Scientist: The target is a VOC domain-containing protein, with this sequence: MREDGKIDYVEFPGGDMAATKAFYGQAFGWTFQDYGPDYQAFNEGLDGGFHADAAEAAPQPLVILYAHDLEAMEGKVRAAGGTIVRPIFAFPGGRRFHFRDPAGNELAVWSEG

The starting design is a 69-residue minibinder: QEVREIHVPVKDKNGEHTYVWIFEKEGDEVTFLSVRYADDPEPLPVRGNRPFKKLYDRAEAKLMEIVAQ

The predicted pose of the binder on its target:
Amino acid sequence: MREDGKIDYVEFPGGDMAATKAFYGQAFGWTFQDYGPDYQAFNEGLDGGFHADAAEAAPQPLVILYAHDLEAMEGKVRAAGGTIVRPIFAFPGGRRFHFRDPAGNELAVWSEG
Amino acid sequence: QEVREIHVPVKDKNGEHTYVWIFEKEGDEVTFLSVRYADDPEPLPVRGNRPFKKLYDRAEAKLMEIVAQ
Repeated sequence: MREDGKIDYVEFPGGDMAATKAFYGQAFGWTFQDYGPDYQAFNEGLDGGFHADAAEAAPQPLVILYAHDLEAMEGKVRAAGGTIVRPIFAFPGGRRFHFRDPAGNELAVWSEG
Repeated sequence: QEVREIHVPVKDKNGEHTYVWIFEKEGDEVTFLSVRYADDPEPLPVRGNRPFKKLYDRAEAKLMEIVAQ
């Protein structure tokens, strides 16, 4: 069951996607679900994915939190001293935003609707 | 090399709308290309959270029924 503010998903830049899949498969036995040329998904203790979207600026792992009310959570992030670096956008099945915490880490928060 | 458009209507908090899933068929191989709203030509971002997976699986299942005929 998803709870507000909890870690729910992780997303990595994929780089050379074939090489990345081979590495995690060989080293850790990971398997993947193929969602097109730009996305490989996995469920290896925590749901996650590798993306090959060249428009993504951060070449680092992205921890993704959950919230039922994304607009309310965006407000809480700002009030606590975070910065919104990518405003709420939609994707099939949900919406999310990206923020930077006071330490400079980039994270995201997602919701079904 | 044949492009297939699979329409998947959904109902969510924002009402009813239809996703259009774009696949390419090349012989027996099917490749997912993109997804958009039916009334917006702009491709949507692809993010593999569980609800996306469920919608993708619906689109893929519809496609497989068509190509199996």

How does it sit on the target?

Colleague: Every structure here, and every gain, loss or lack of change, is a computed estimate rather than a measurement. The binder's loop from Leu44 to Asn49 lies across the target's strands, meeting Tyr9, Tyr39, Phe89, Phe91 and Trp110. The binder's strands and helix gather around target Pro92, while binder Phe32, Phe52, Lys53 and Tyr56 rest against target Tyr35.

Scientist: The first trial combines Q1G and N49T. What do they do?

Colleague: Binder Gln1 has no lasting target contact, while Asn49 touches target Tyr9, Phe91 and Trp110. The pair is predicted to be helpful and becomes the reference, the best design so far, on which the next trial builds. Gly1 makes no steady contact, and Thr49 keeps the same partners. Its methyl group may suit those rings, though neither mutation is tested alone.

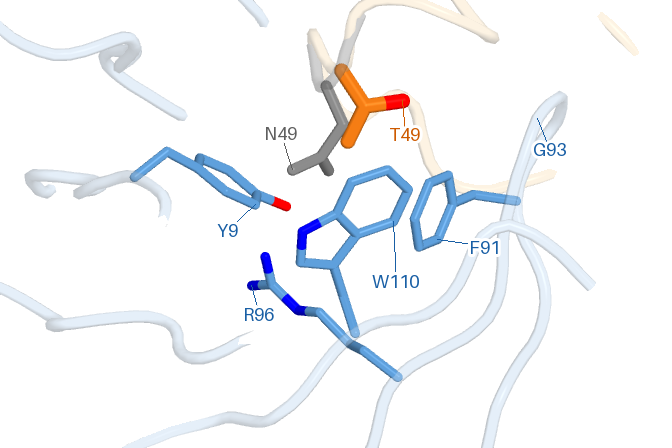
N49T is shown with the old side chain gray, the new one orange, and target residues including Tyr9, Phe91 and Trp110 blue. Dashes in these pictures mark polar contacts in a single prediction; only those that persist from model to model count as bonds in the text.

Scientist: What about N14E, where a loop asparagine grazes target Arg95 and Gly113?

Colleague: It is predicted to be harmless but no gain, so the reference stands. Glu14 only brushes Gly113, and the position is probably too peripheral to matter much.

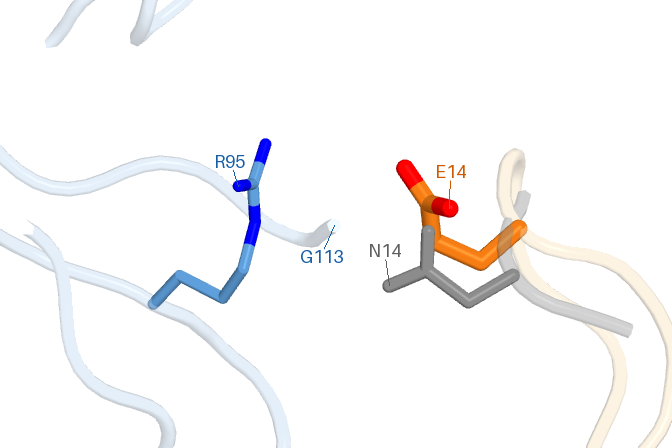
N14E is shown with target Arg95 and Gly113.

Scientist: Next come W21F and S34G, in neighboring strands. Binder Trp21 touches target Pro92, and Ser34 has no steady partner.

Colleague: The result is about level by the score, and neither is kept. Neither new residue holds a target contact, which suggests that the tryptophan's touch on Pro92 is dispensable.

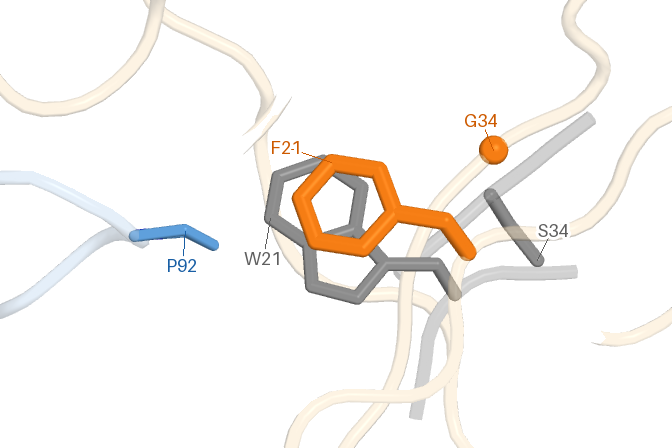
W21F and S34G are shown with target Pro92.

Scientist: What happens with L44Y and R47E in the loop?

Colleague: Binder Leu44 rests on target Pro92. Arg47 forms salt bridges with target Glu11, Asp53 and Glu56 and lies against Phe89, Phe91 and Arg96, with the like charges of Arg86 and Arg96 close by. The pair is predicted to be harmful. The binder cannot be placed reliably, so no contacts explain the loss.

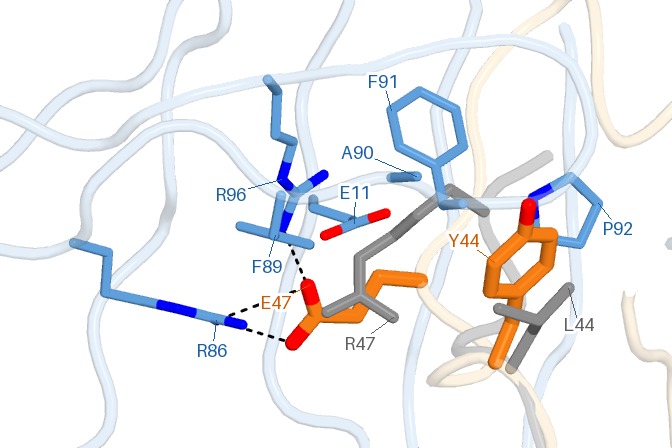
R47E and L44Y are shown with target Glu11, Phe91, Pro92 and Arg96.

Scientist: And R47F with P51S? That replaces the same arginine, plus a helix proline touching target Gly93 and Trp110.

Colleague: This design is far superior by the score and becomes the reference. Phe47 nestles among target Tyr9, Ile64, Phe91, Arg96 and Trp110, and Ser51 hydrogen-bonds to the backbone of Gly93. Binder Arg50 also gains contacts with target Arg2, Asp8 and Trp110. A neutral ring probably suits this largely hydrophobic pocket better than a positive charge beside Arg96, but the two mutations share the credit.

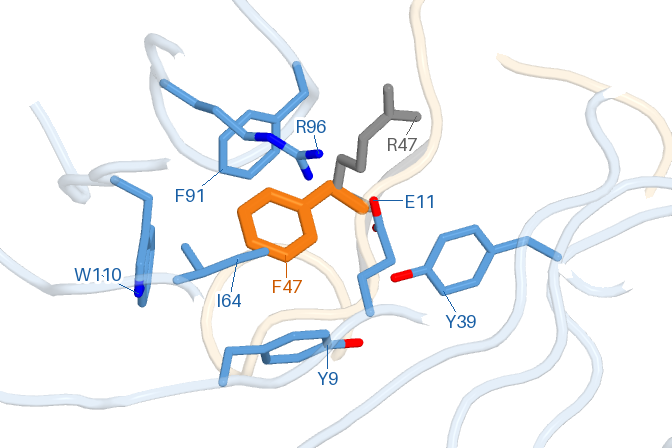
R47F is shown among target Tyr9, Ile64, Phe91, Arg96 and Trp110.

Scientist: How do K13H and F52W fare? Binder Lys13, in a loop, touches target Gly113, and Phe52, in the helix, spans target Tyr35 and Pro92.

Colleague: They are predicted to be very harmful. Both new residues keep those partners, but binder Ser51 loses its hydrogen bond and Arg50 leaves target Trp110. The bulkier indole may nudge the helix, although His13 cannot be cleared of blame.

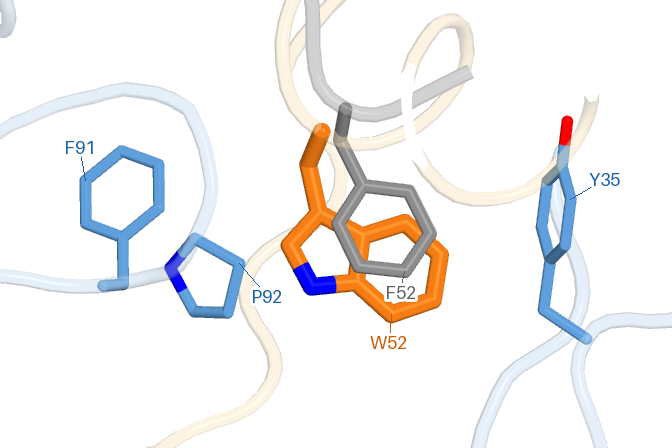
F52W is shown with target Tyr35, Phe91 and Pro92.

Scientist: What if F52M alone replaces that ring between target Tyr35 and Pro92?

Colleague: That is inferior by the score. Met52 reaches both, yet the binder's loop rearranges, gaining contacts with target His51 and Glu11 and losing some with Tyr9, Tyr39 and Phe89. A flexible chain may brace the interface less well than a phenyl ring.

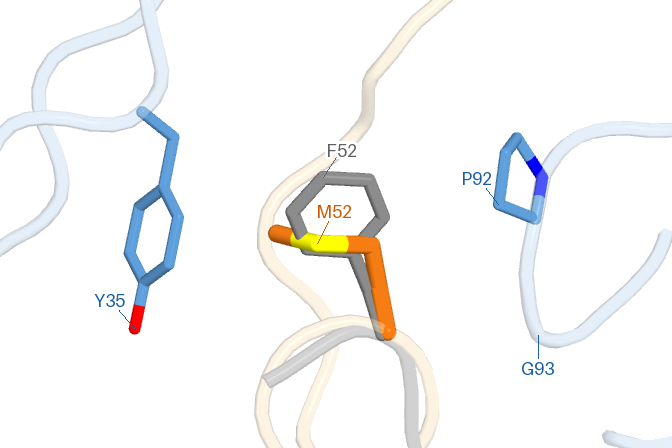
F52M is shown with target Tyr35, Pro92 and Gly93.

Scientist: Y19T and Y37V change two strand tyrosines. Binder Tyr19 leans on target Pro92, and Tyr37 skims target Ala90.

Colleague: Together they are predicted to be strongly harmful. Neither shorter side chain keeps a steady target contact. Reduced cover over Pro92 is a plausible cause, though the two effects cannot be separated.

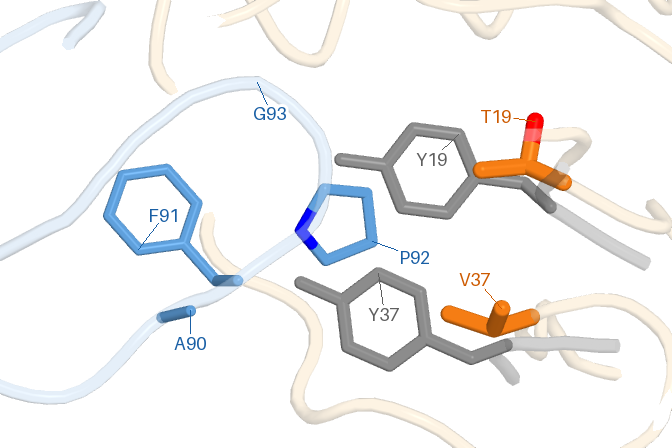
Y19T and Y37V are shown with target Ala90, Phe91, Pro92 and Gly93.

Scientist: What about R50K and Y56I, both in the helix?

Colleague: Binder Arg50 forms salt bridges with target Asp8 and Glu112 and touches Trp110 and the like-charged Arg2, while Tyr56 lies on target Tyr35. By the score, the variant is far inferior. Lys50 pairs with target Asp47 instead, and Ile56 still meets Tyr35. Binder Thr49 loses target Phe91 and Ser51 loses its hydrogen bond, so the start of the helix may sit less well.

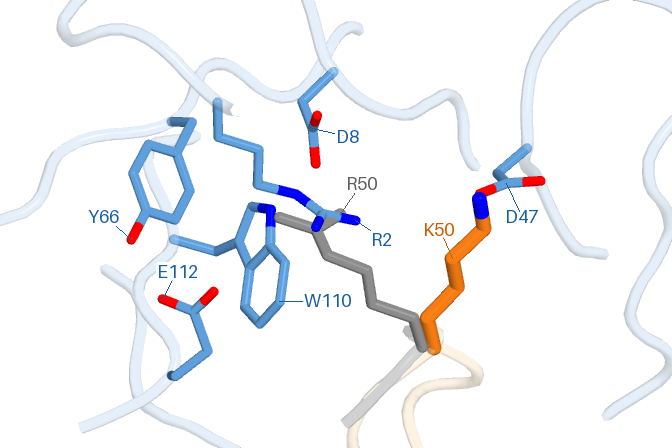
R50K is shown with target Arg2, Asp8, Asp47, Trp110 and Glu112.

Scientist: T49R replaces the loop threonine lying against target Tyr9, Phe91 and Trp110. What follows?

Colleague: It is predicted to be very harmful. Arg49 gains a salt bridge with target Glu11, but leaves Phe91 and approaches the positive Arg96. Binder Gly48 also loses its backbone hydrogen bond to Tyr9. The site seems poorly suited to a long, charged side chain.

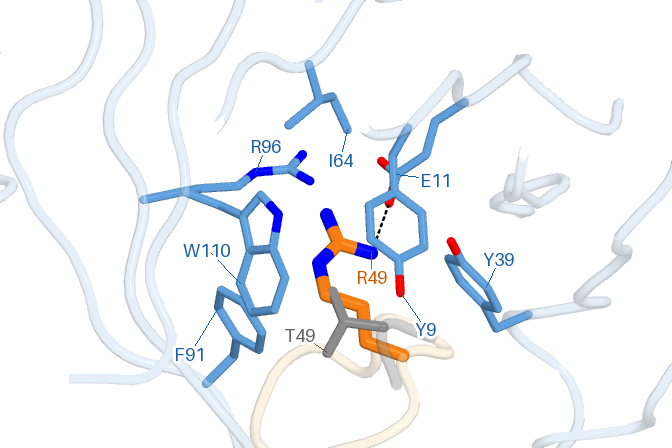
T49R is shown with target Tyr9, Glu11, Phe91, Arg96 and Trp110.

Scientist: And L55D, where a helix leucine touches target Pro92?

Colleague: The mutation is predicted to be harmful. Asp55 trades that contact for a hydrogen bond to the backbone of target Gly93. This probably fails to repay the lost hydrophobic packing and the cost of taking water from a carboxylate.

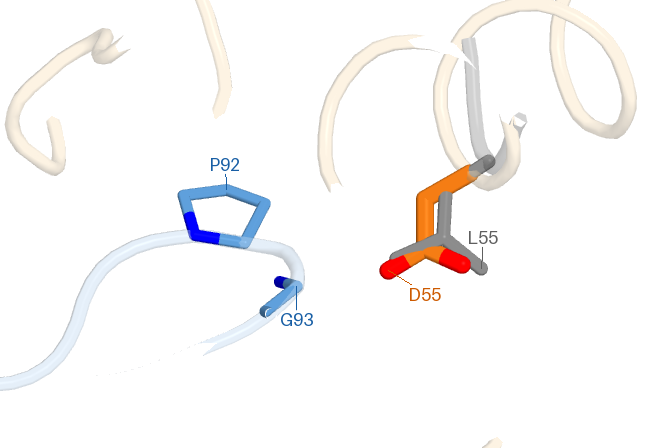
L55D is shown with target Pro92 and Gly93.

Scientist: Next is T49V with Y56L, changing the threonine on target Tyr9, Phe91 and Trp110 and the tyrosine on target Tyr35.

Colleague: That comes out far inferior by the score. Val49 keeps its partners, but Leu56 hardly reaches Tyr35, the binder shifts, and its Arg50 loses target Arg2, Asp8 and Trp110. The missing threonine hydroxyl, the missing tyrosine ring or both could be responsible.

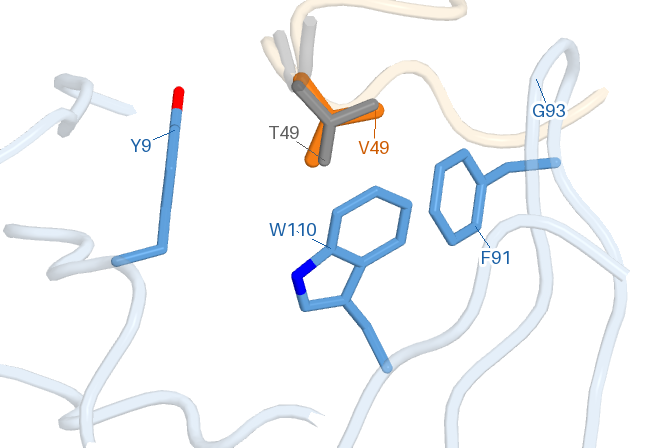
T49V is shown with target Tyr9, Phe91, Gly93 and Trp110.

Scientist: What of R50F with F52L? The arginine bridges to target Asp8 and Glu112, and the phenylalanine touches target Tyr35 and Pro92.

Colleague: The combination is predicted to be severely harmful. No trustworthy arrangement of the complex emerges, so the structural cause stays open.

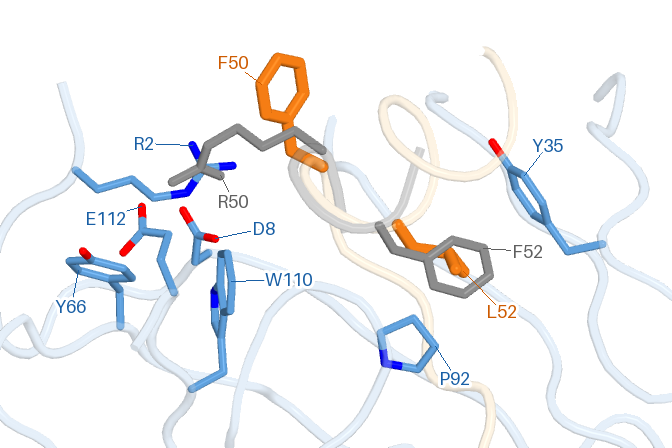
R50F and F52L are shown with target Arg2, Asp8, Tyr35, Pro92 and Glu112.

Scientist: R50E reverses the charge of that arginine, which sits against target Arg2 and Trp110 while pairing with Asp8 and Glu112. How does it do?

Colleague: It is predicted to be helpful and is carried into the reference. Glu50 gives up the old salt bridges and the Trp110 contact, and pairs with Arg2. Turning a repulsion into an attraction apparently outweighs those losses.

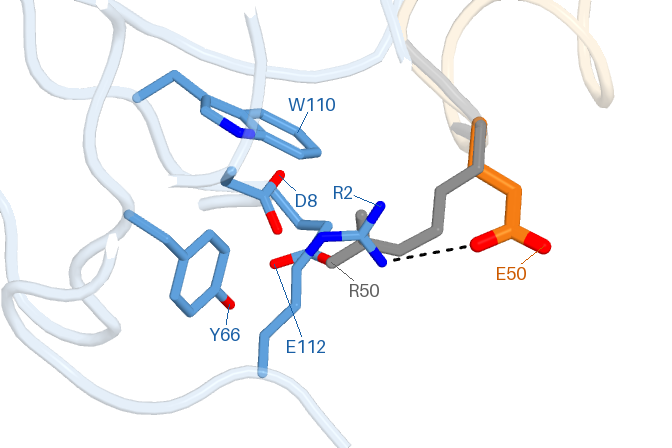
R50E is shown with target Arg2, Asp8, Trp110 and Glu112.

Scientist: How about F32L, at the strand phenylalanine covering target Tyr35 and Gly36?

Colleague: Against the new reference, it is inferior by the score. Leu32 retains Tyr35 but loses Gly36. A flat ring probably covers the exposed backbone at a glycine better than a branched chain does.

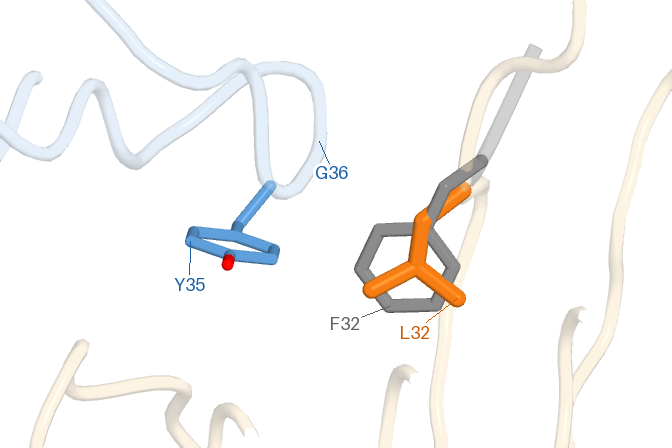
F32L is shown with target Tyr35 and Gly36.

Scientist: F47H changes the ring in the pocket of target Tyr9, Ile64, Phe91, Arg96 and Trp110. What is the effect?

Colleague: It is predicted to be harmful. His47 hydrogen-bonds to target Glu11 and Arg96, but no longer reaches Ile64 or Trp110. Filling the hydrophobic part of the pocket seems to matter more than satisfying its polar groups.

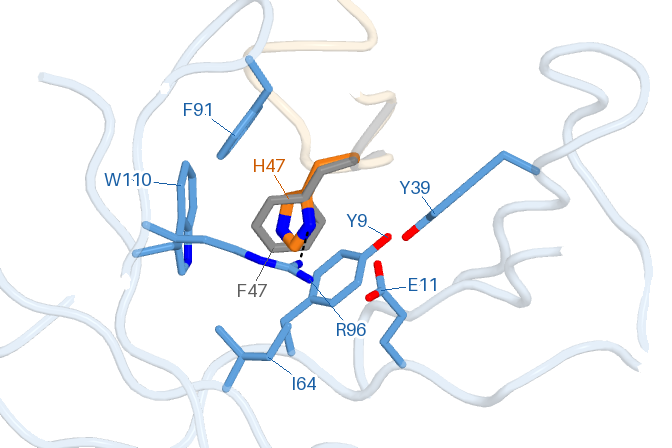
F47H is shown with target Tyr9, Glu11, Ile64, Arg96 and Trp110.

Scientist: Suppose F32L comes with F52Y. Both old rings touch target Tyr35, with Phe32 also on Gly36 and Phe52 on Pro92.

Colleague: By the score, that is far inferior. Leu32 moves to target Gly36 and Pro37. Tyr52 keeps its packing and hydrogen-bonds to the backbone of Tyr35 and Gly36, but binder Phe47 loses target Tyr9 and Ile64. Since F32L alone costs less, the added hydroxyl seems to hurt here, perhaps by disturbing the loop's fit.

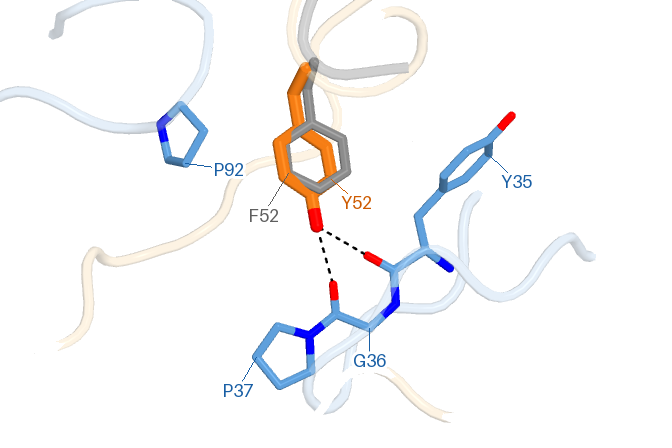
F52Y is shown with target Tyr35, Gly36, Pro37 and Pro92.

Scientist: And F47H with S51P, changing the pocket phenylalanine and the serine bonded to target Gly93?

Colleague: This pair is predicted to be very harmful. His47 again bonds to target Glu11 and Arg96, now missing Tyr9 as well as Ile64 and Trp110. Pro51 touches Gly93 and Trp110 but cannot donate a hydrogen bond. The loss exceeds that of F47H alone, suggesting that Ser51 makes its own contribution.

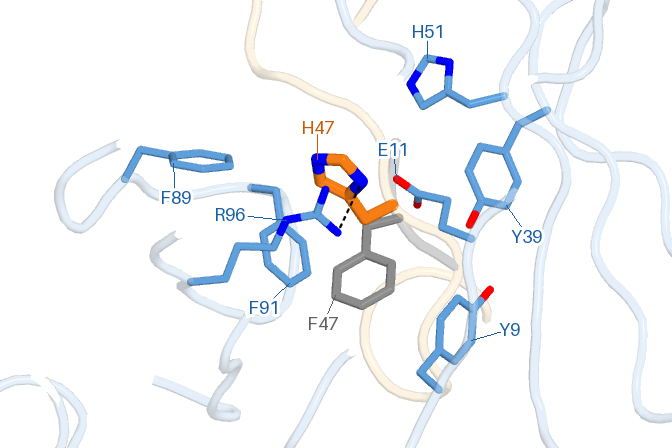
F47H is shown with target Tyr9, Glu11, Phe91 and Arg96.

Scientist: Which design is best overall?

Colleague: The one carrying Q1G, R47F, N49T, R50E and P51S. It is far superior to the start by the score, and its interface is predicted with confidence. Its sequence is: GEVREIHVPVKDKNGEHTYVWIFEKEGDEVTFLSVRYADDPEPLPVFGTESFKKLYDRAEAKLMEIVAQ

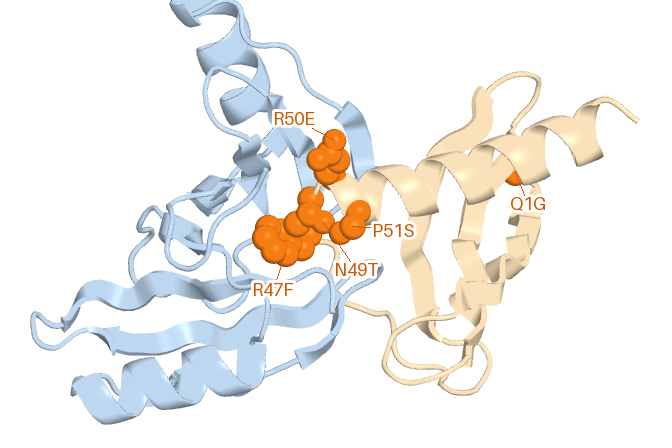
The whole final complex is shown with the target pale blue, the binder pale orange, and the side chains that differ from the start as orange spheres.

Scientist: So what does this target want from a binder?

Colleague: The predictions favor a loop that sets Phe47 into the pocket of target Tyr9, Ile64, Phe91, Arg96 and Trp110. Beside it, binder Gly48 makes backbone hydrogen bonds to target Tyr9 and Tyr39, and a compact Thr49 lies on Phe91 and Trp110. At the start of the helix, they favor an acidic Glu50 facing target Arg2 and a small hydrogen-bond donor, Ser51, at target Gly93.

Target Tyr35 and Pro92 appear to want hydrophobic cover. Binder Phe52 spans both, and every design replacing it fares worse. The predictions also favor a ring at binder position 32 and leucine over aspartate at 55. Tyr19 and Tyr56 look worth keeping, though that evidence comes from paired mutations, while positions 14, 21 and 34 seem tolerant.

They argue against a long positive side chain at binder position 49, and against trading hydrophobic fit for polar bonds. His47, Arg49, Tyr52 and Asp55 each make a new hydrogen bond or salt bridge, yet each appears only in designs that are inferior by the score.